Side-chain replacements in a minibinder against thioredoxin

The target was thioredoxin: MREILNRGEARESPPVDYPNQPVDLSDAEFDEFVNRHPLVVVDFWAEWCAPCRFMSPVVKELAAELAGKVVFGKLNVDLNPETAARFGIMSIPTFIVFKDGRPVDSIIGAMPKHRFKSLITQYLS

The starting binder, and first template, was: DDPRLERLLRLYEVLQYLRMGRWNLRQGRRLERRGSPRARRLARRFYRMARVYYRAGRRILRELLAQ

Here is the predicted structure of the unmutated complex.
């Protein structure tokens, strides 16, 4: 195992790929993405879903506001049906919260930003 | 408070339900093509959800047509 400057800097040196906007995901890269970061929220959506489009700016705002704490991904269920099937996505928008690579919560439906943020930030404690 | 706007919003809601139904139906058919017992069990859940969405959309549409 290679050591990269281990004087505590690893916990204070966030990865250069710690996004401040939502990352578009595919079936192929999904598992690597949710395992790369301690807290990931994935937005399952489709182009024809109006409530999904309502939440798109909310997710974008929170990705910036919670940068360094929460990483957001977006998965288009029409283009990536395998992951949608794996998680039993039968309603959109659905947001799955991953903590240390494991799903810990499902948040279903569109809602105001402050409520959505509150549901997510409880996992930062 | 515009009745025409409210009717258009209800029609848009119908379209959303029908699209959710179609999407669940497509997922179920895709899983059935795998052929495994687990995939067939999951497919049946998607088919049930498709029926739920189609019923919801038809109910709203009937209400709109009765106005």
């Amino acid at each position: 195992m290679r050591e990269i400057l281990n004087r505590g800097e690893a916990r204070e040196s966030p990865p250069v790929d710690y996004p401040n906007q939502p990352v578009d995901l595919s079936d192929a890269e999904f598992d690597e993405f949710v395992n790369r970061h301690p807290l990931v929220v994935v937005d399952f959506w489709a182009e024809w879903c109006a409530p999904c489009r309502f939440m798109s700016p909310v997710v974008k705002e929170l990705a910036a506001e919670l940068a360094g704490k929460v990483v957001f991904g977006k998965l288009n269920v029409d283009l990536n049906p395998e992951t949608a099937a794996r998680f039993g996505i039968m309603s959109i928008p659905t947001f799955i919260v991953f903590k240390d690579g494991r799903p810990v919560d499902s948040i279903i439906g569109a809602m105001p930003k402050h409520r959505f943020k509150s549901l997510i930030t409880q996992y930062l404690s | 408070d515009d009745p025409r706007l409210e009717r258009l919003l209800r029609l848009y809601e119908v379209l959303q339900y029908l699209r959710m139904g179609r999407w669940n139906l497509r997922q179920g058919r895709r899983l059935e093509r795998r052929g495994s017992p687990r995939a067939r069990r999951l497919a049946r859940r998607f088919y049930r959800m498709a029926r739920v969405y189609y019923r919801a959309g038809r109910r709203i549409l009937r209400e709109l047509l009765a106005q």

All structures here were computed rather than measured, so every effect on binding should be read as a prediction.

The first mutant changed R to S at binder position 45, in helix 2, and predicted binding was far lower. The arginine had rested against target M90, and with serine the binder could not be placed reliably. Serine was probably too short to cover that methionine.

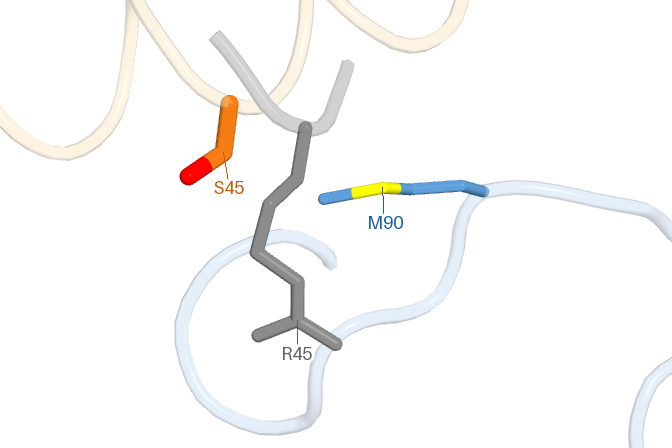
R to S at position 45 beside target M90, with the old side chain gray, the new one orange and target residues blue. Dashes in these pictures mark polar contacts in a single prediction; some don't hold up in repeat predictions, and the text doesn't count them.

Modelling R to V at position 30, in helix 1, suggested poorer binding. The arginine had leaned on target P81, which a short, branched valine may not reach, although the mutant gave no dependable complex to inspect.

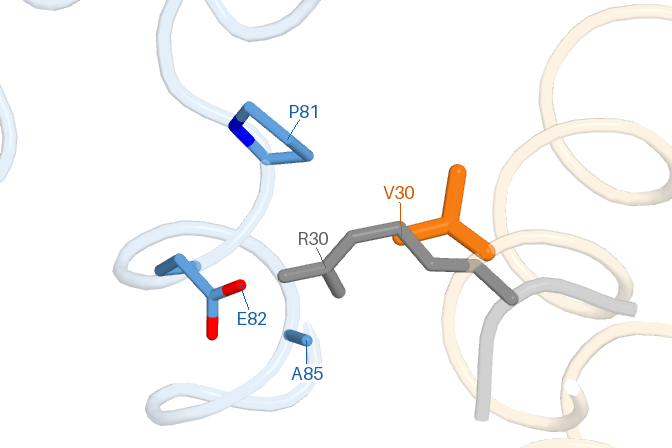
R to V at position 30, with target P81, E82 and A85.

Given Y to R at position 53, in helix 2, binding was expected to diminish. The tyrosine had hydrogen-bonded to target S91 and the backbone of M90. The mutant's placement was uncertain, but a flexible, charged arginine presumably could not stand in for a hydroxyl held on a rigid ring.

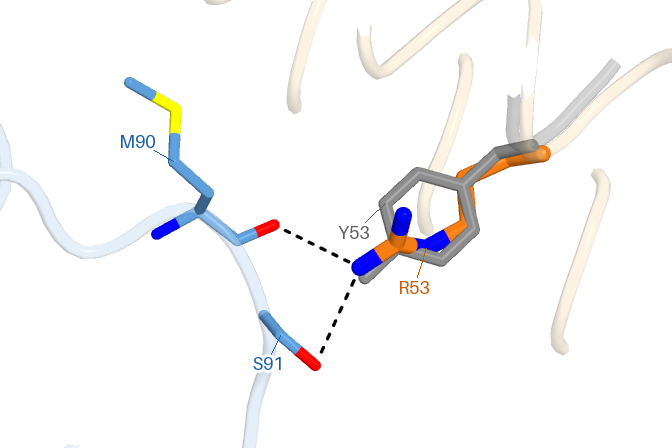
Y to R at position 53, with target M90 and S91.

Predicted affinity for Q to H at position 16, in helix 1, was greatly improved. The glutamine's hydrogen bond to the backbone of target W48 gave way to histidine packing against target P51, while binder Y12 lost contact with target A50. A compact ring against the proline seemed worth more than both lost contacts. This mutant became the template.

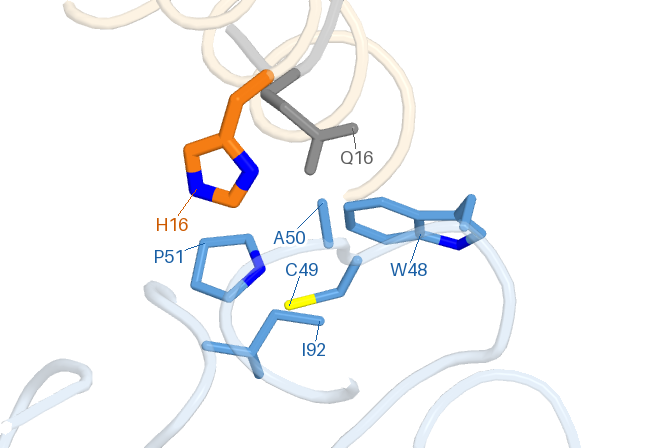
Q to H at position 16, with target W48, A50 and P51.

With R to T at position 30 in place, the binder was predicted to bind far worse. In the new template, R30 both touched target P81 and formed a salt bridge with target E82. Threonine kept no lasting contact, and the return of binder Y12 to target A50 evidently did not compensate.

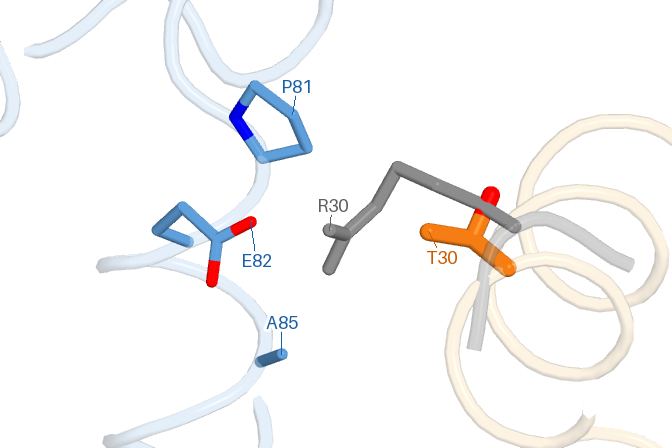
R to T at position 30, with target P81, E82 and A85.

For H to F at position 16, computed binding was much lower. Phenylalanine still met target P51 and added C49, so the contacts alone did not explain the drop. Histidine's smaller size or polar nitrogens may have suited the site better.

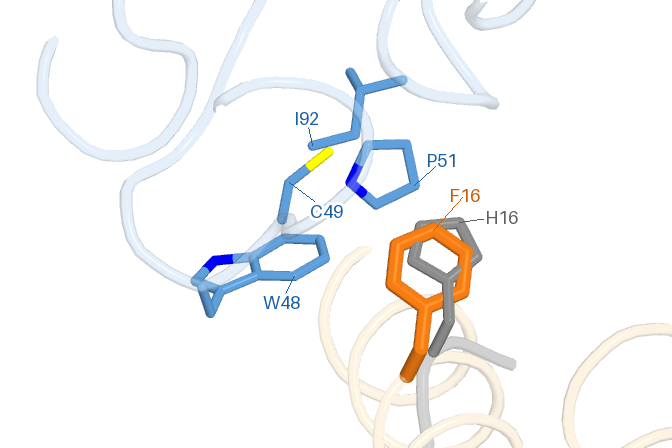
H to F at position 16, with target C49 and P51.

The calculation for N to F at position 24, in helix 1, suggested much poorer binding. Phenylalanine stayed against target M90 but could not make the asparagine's hydrogen bond to its backbone. Binder W23 also left target I89, and binder Q27 and Y53 lost their hydrogen bonds to target P81 and S91, respectively, as though the bulky ring had pushed the surfaces apart.

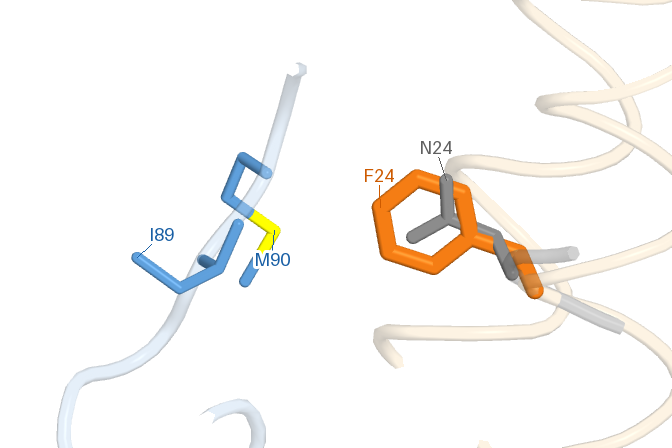
N to F at position 24, with target I89 and M90.

Given F to R at position 46, in helix 2, weaker binding was expected. Arginine kept the phenylalanine's contact with target M90 and added a hydrogen bond to the backbone of I89. However, binder W23 gained target M90 while losing A84 and its bond to D78, and binder Q27 let go of target P81. That rearrangement may have outweighed the new bond.

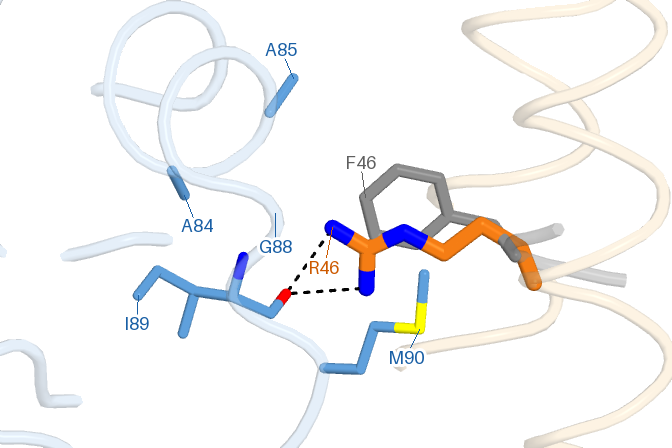
F to R at position 46, with target A84, I89 and M90.

Modelled affinity for H to M at position 16 was badly compromised. Like phenylalanine, methionine touched target C49 as well as P51, and this time binder M20 came away from target S91 and I92. The two results suggested that hydrophobic contact alone could not replace a small polar ring.

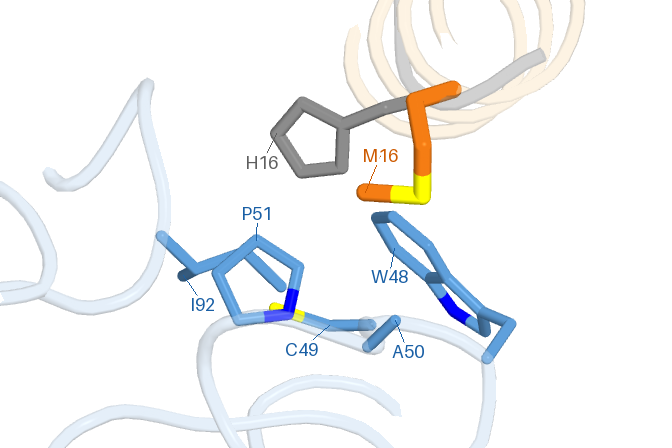
H to M at position 16, with target C49, P51 and I92.

With R to K at position 30, the binder was predicted to hold the target far less well. Lysine preserved the charge but held neither target P81 nor E82, and binder Q27 lost its bond to the P81 backbone. Together with valine and threonine, this pointed to a need for arginine's reach and broad guanidinium group.

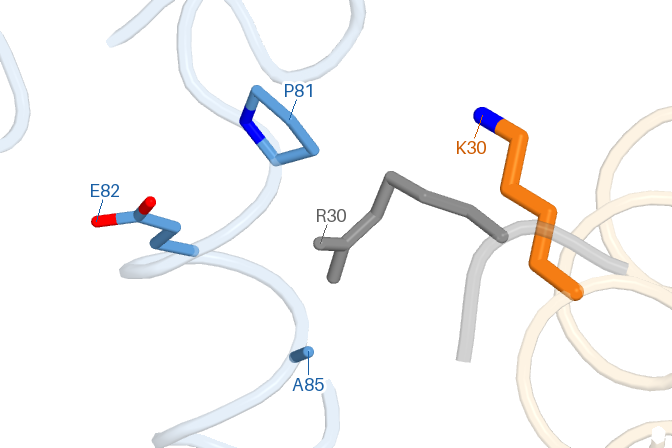
R to K at position 30, with target P81, E82 and A85.

For Q to H at position 27, in helix 1, predicted binding fell sharply. The glutamine's hydrogen bond to the backbone of target P81 was exchanged for packing against P81 and A85. The same replacement had helped at binder position 16, but here the hydrogen bond appeared to matter more than ring packing.

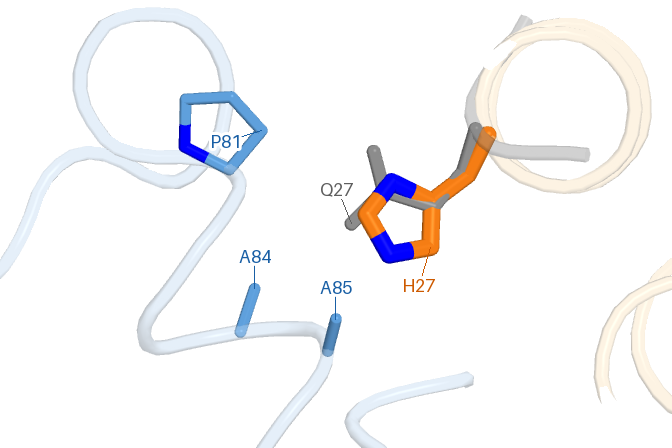
Q to H at position 27, with target P81, A84 and A85.

Modelling M to Y at position 20, in helix 1, indicated far poorer binding. Methionine had fitted among target W48, S91 and I92, whereas tyrosine packed only against W48 and hydrogen-bonded to the I92 backbone. Binder H16 lost target P51, and binder Y53 lost its bond to target S91. The rigid ring probably could not settle where the flexible chain had.

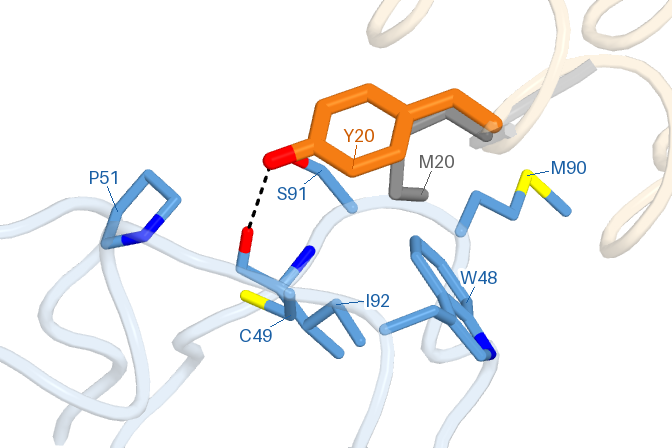
M to Y at position 20, with target W48, P51, S91 and I92.

Given F to Y at position 46, binding was expected to improve. The ring remained on target M90, gained packing against I89 and hydrogen-bonded to the I89 backbone. Arginine had reached that backbone too, but tyrosine did so without costing contacts elsewhere, which likely explained the difference. This mutant, still carrying H16, became the template.

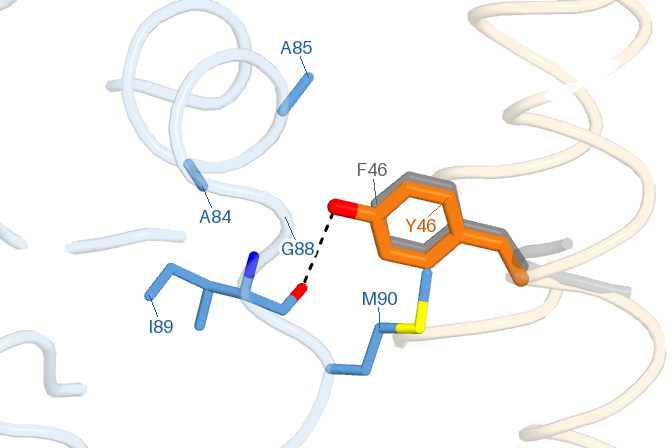
F to Y at position 46, with target I89 and M90.

Computed affinity for G to S at position 21, in helix 1, was essentially unaltered. Neither residue made a persistent contact with the target, and the template kept its glycine.

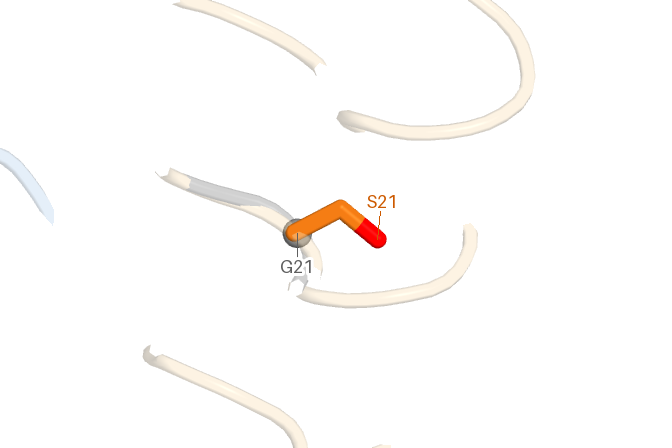
G to S at position 21, with no target residue near enough to draw.

With W to Y at position 23, in helix 1, the binder was predicted to bind about as well. Tyrosine retained target W48 and V77 but gave up the packing against A84 and I89 and the bond to D78. In return it touched target M90 and bonded to the I89 backbone, while binder Q27 gained packing against target P81 and binder Y46 a bond to the backbone of target A84. Gains and losses seemed to cancel, and the tryptophan stayed.

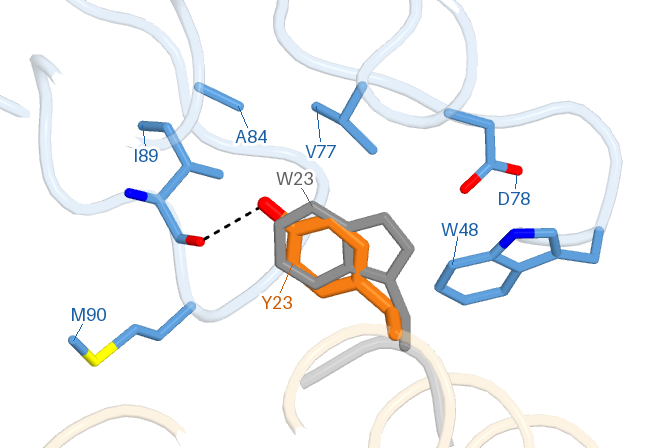
W to Y at position 23, with target W48, V77, D78, A84, I89 and M90.

For M to L at position 49, in helix 2, predicted binding was lower. Both side chains lay against target M90, so the contacts offered no explanation. Branched leucine may simply have fitted less closely.

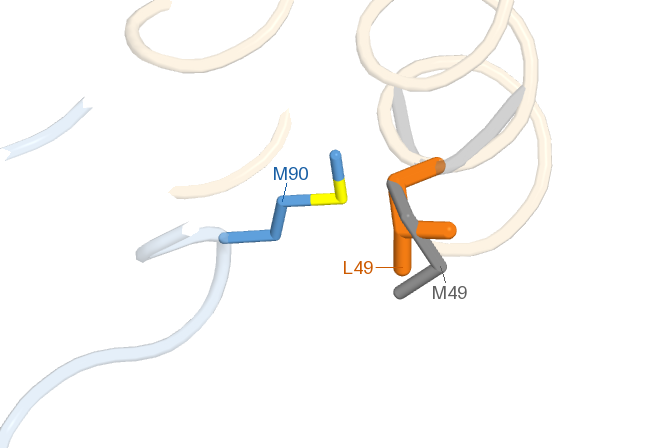
M to L at position 49, with target M90.

The calculation for R to E at position 34, in helix 1, suggested roughly unchanged binding. The salt bridge to target E82 disappeared, and glutamate found no stable partner. That bridge appeared dispensable, perhaps because binder R30 also engaged E82. The replacement was not carried forward.

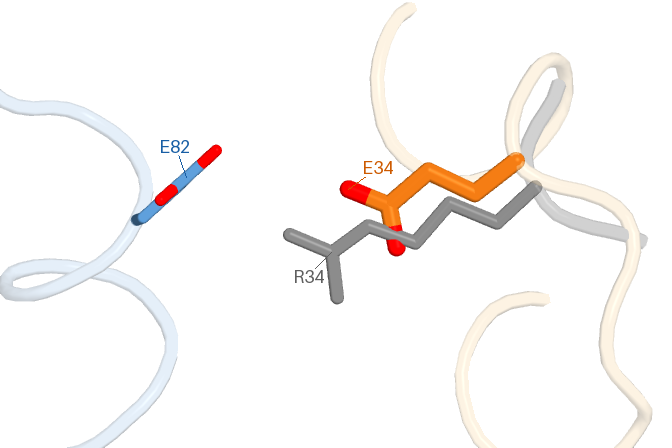
R to E at position 34, with target E82.

The best design combined Q to H at position 16 with F to Y at position 46. Its interface was modelled with confidence, and it was predicted to bind far better than the starting binder.

Its sequence was: DDPRLERLLRLYEVLHYLRMGRWNLRQGRRLERRGSPRARRLARRYYRMARVYYRAGRRILRELLAQ

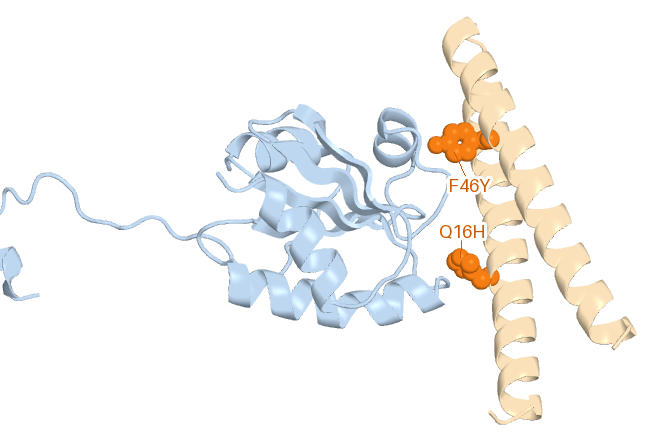
The whole final complex, with the target pale blue, the binder pale orange and the side chains that differ from the start as orange spheres.

Overall, the predictions favored a binder that surrounded target M90 and hydrogen-bonded to the nearby backbone. That meant long, flexible side chains at binder R45 and M49, a small amide at N24, and tyrosines at 46 and 53. Near target W48 and P51, they favored a compact polar histidine at binder position 16, a pliable methionine at 20 and an aromatic ring at 23, where tryptophan and tyrosine served about equally. Near target P81 and E82, they favored a hydrogen-bonding glutamine at binder position 27 and specifically arginine at 30, while positions 21 and 34 each tolerated the one replacement tried. They argued against shortening R30 or R45, putting arginine at 46 or 53 or leucine at 49, making position 16 purely hydrophobic, and introducing rings at 20, 24 or 27, where the replacements cost existing hydrogen bonds.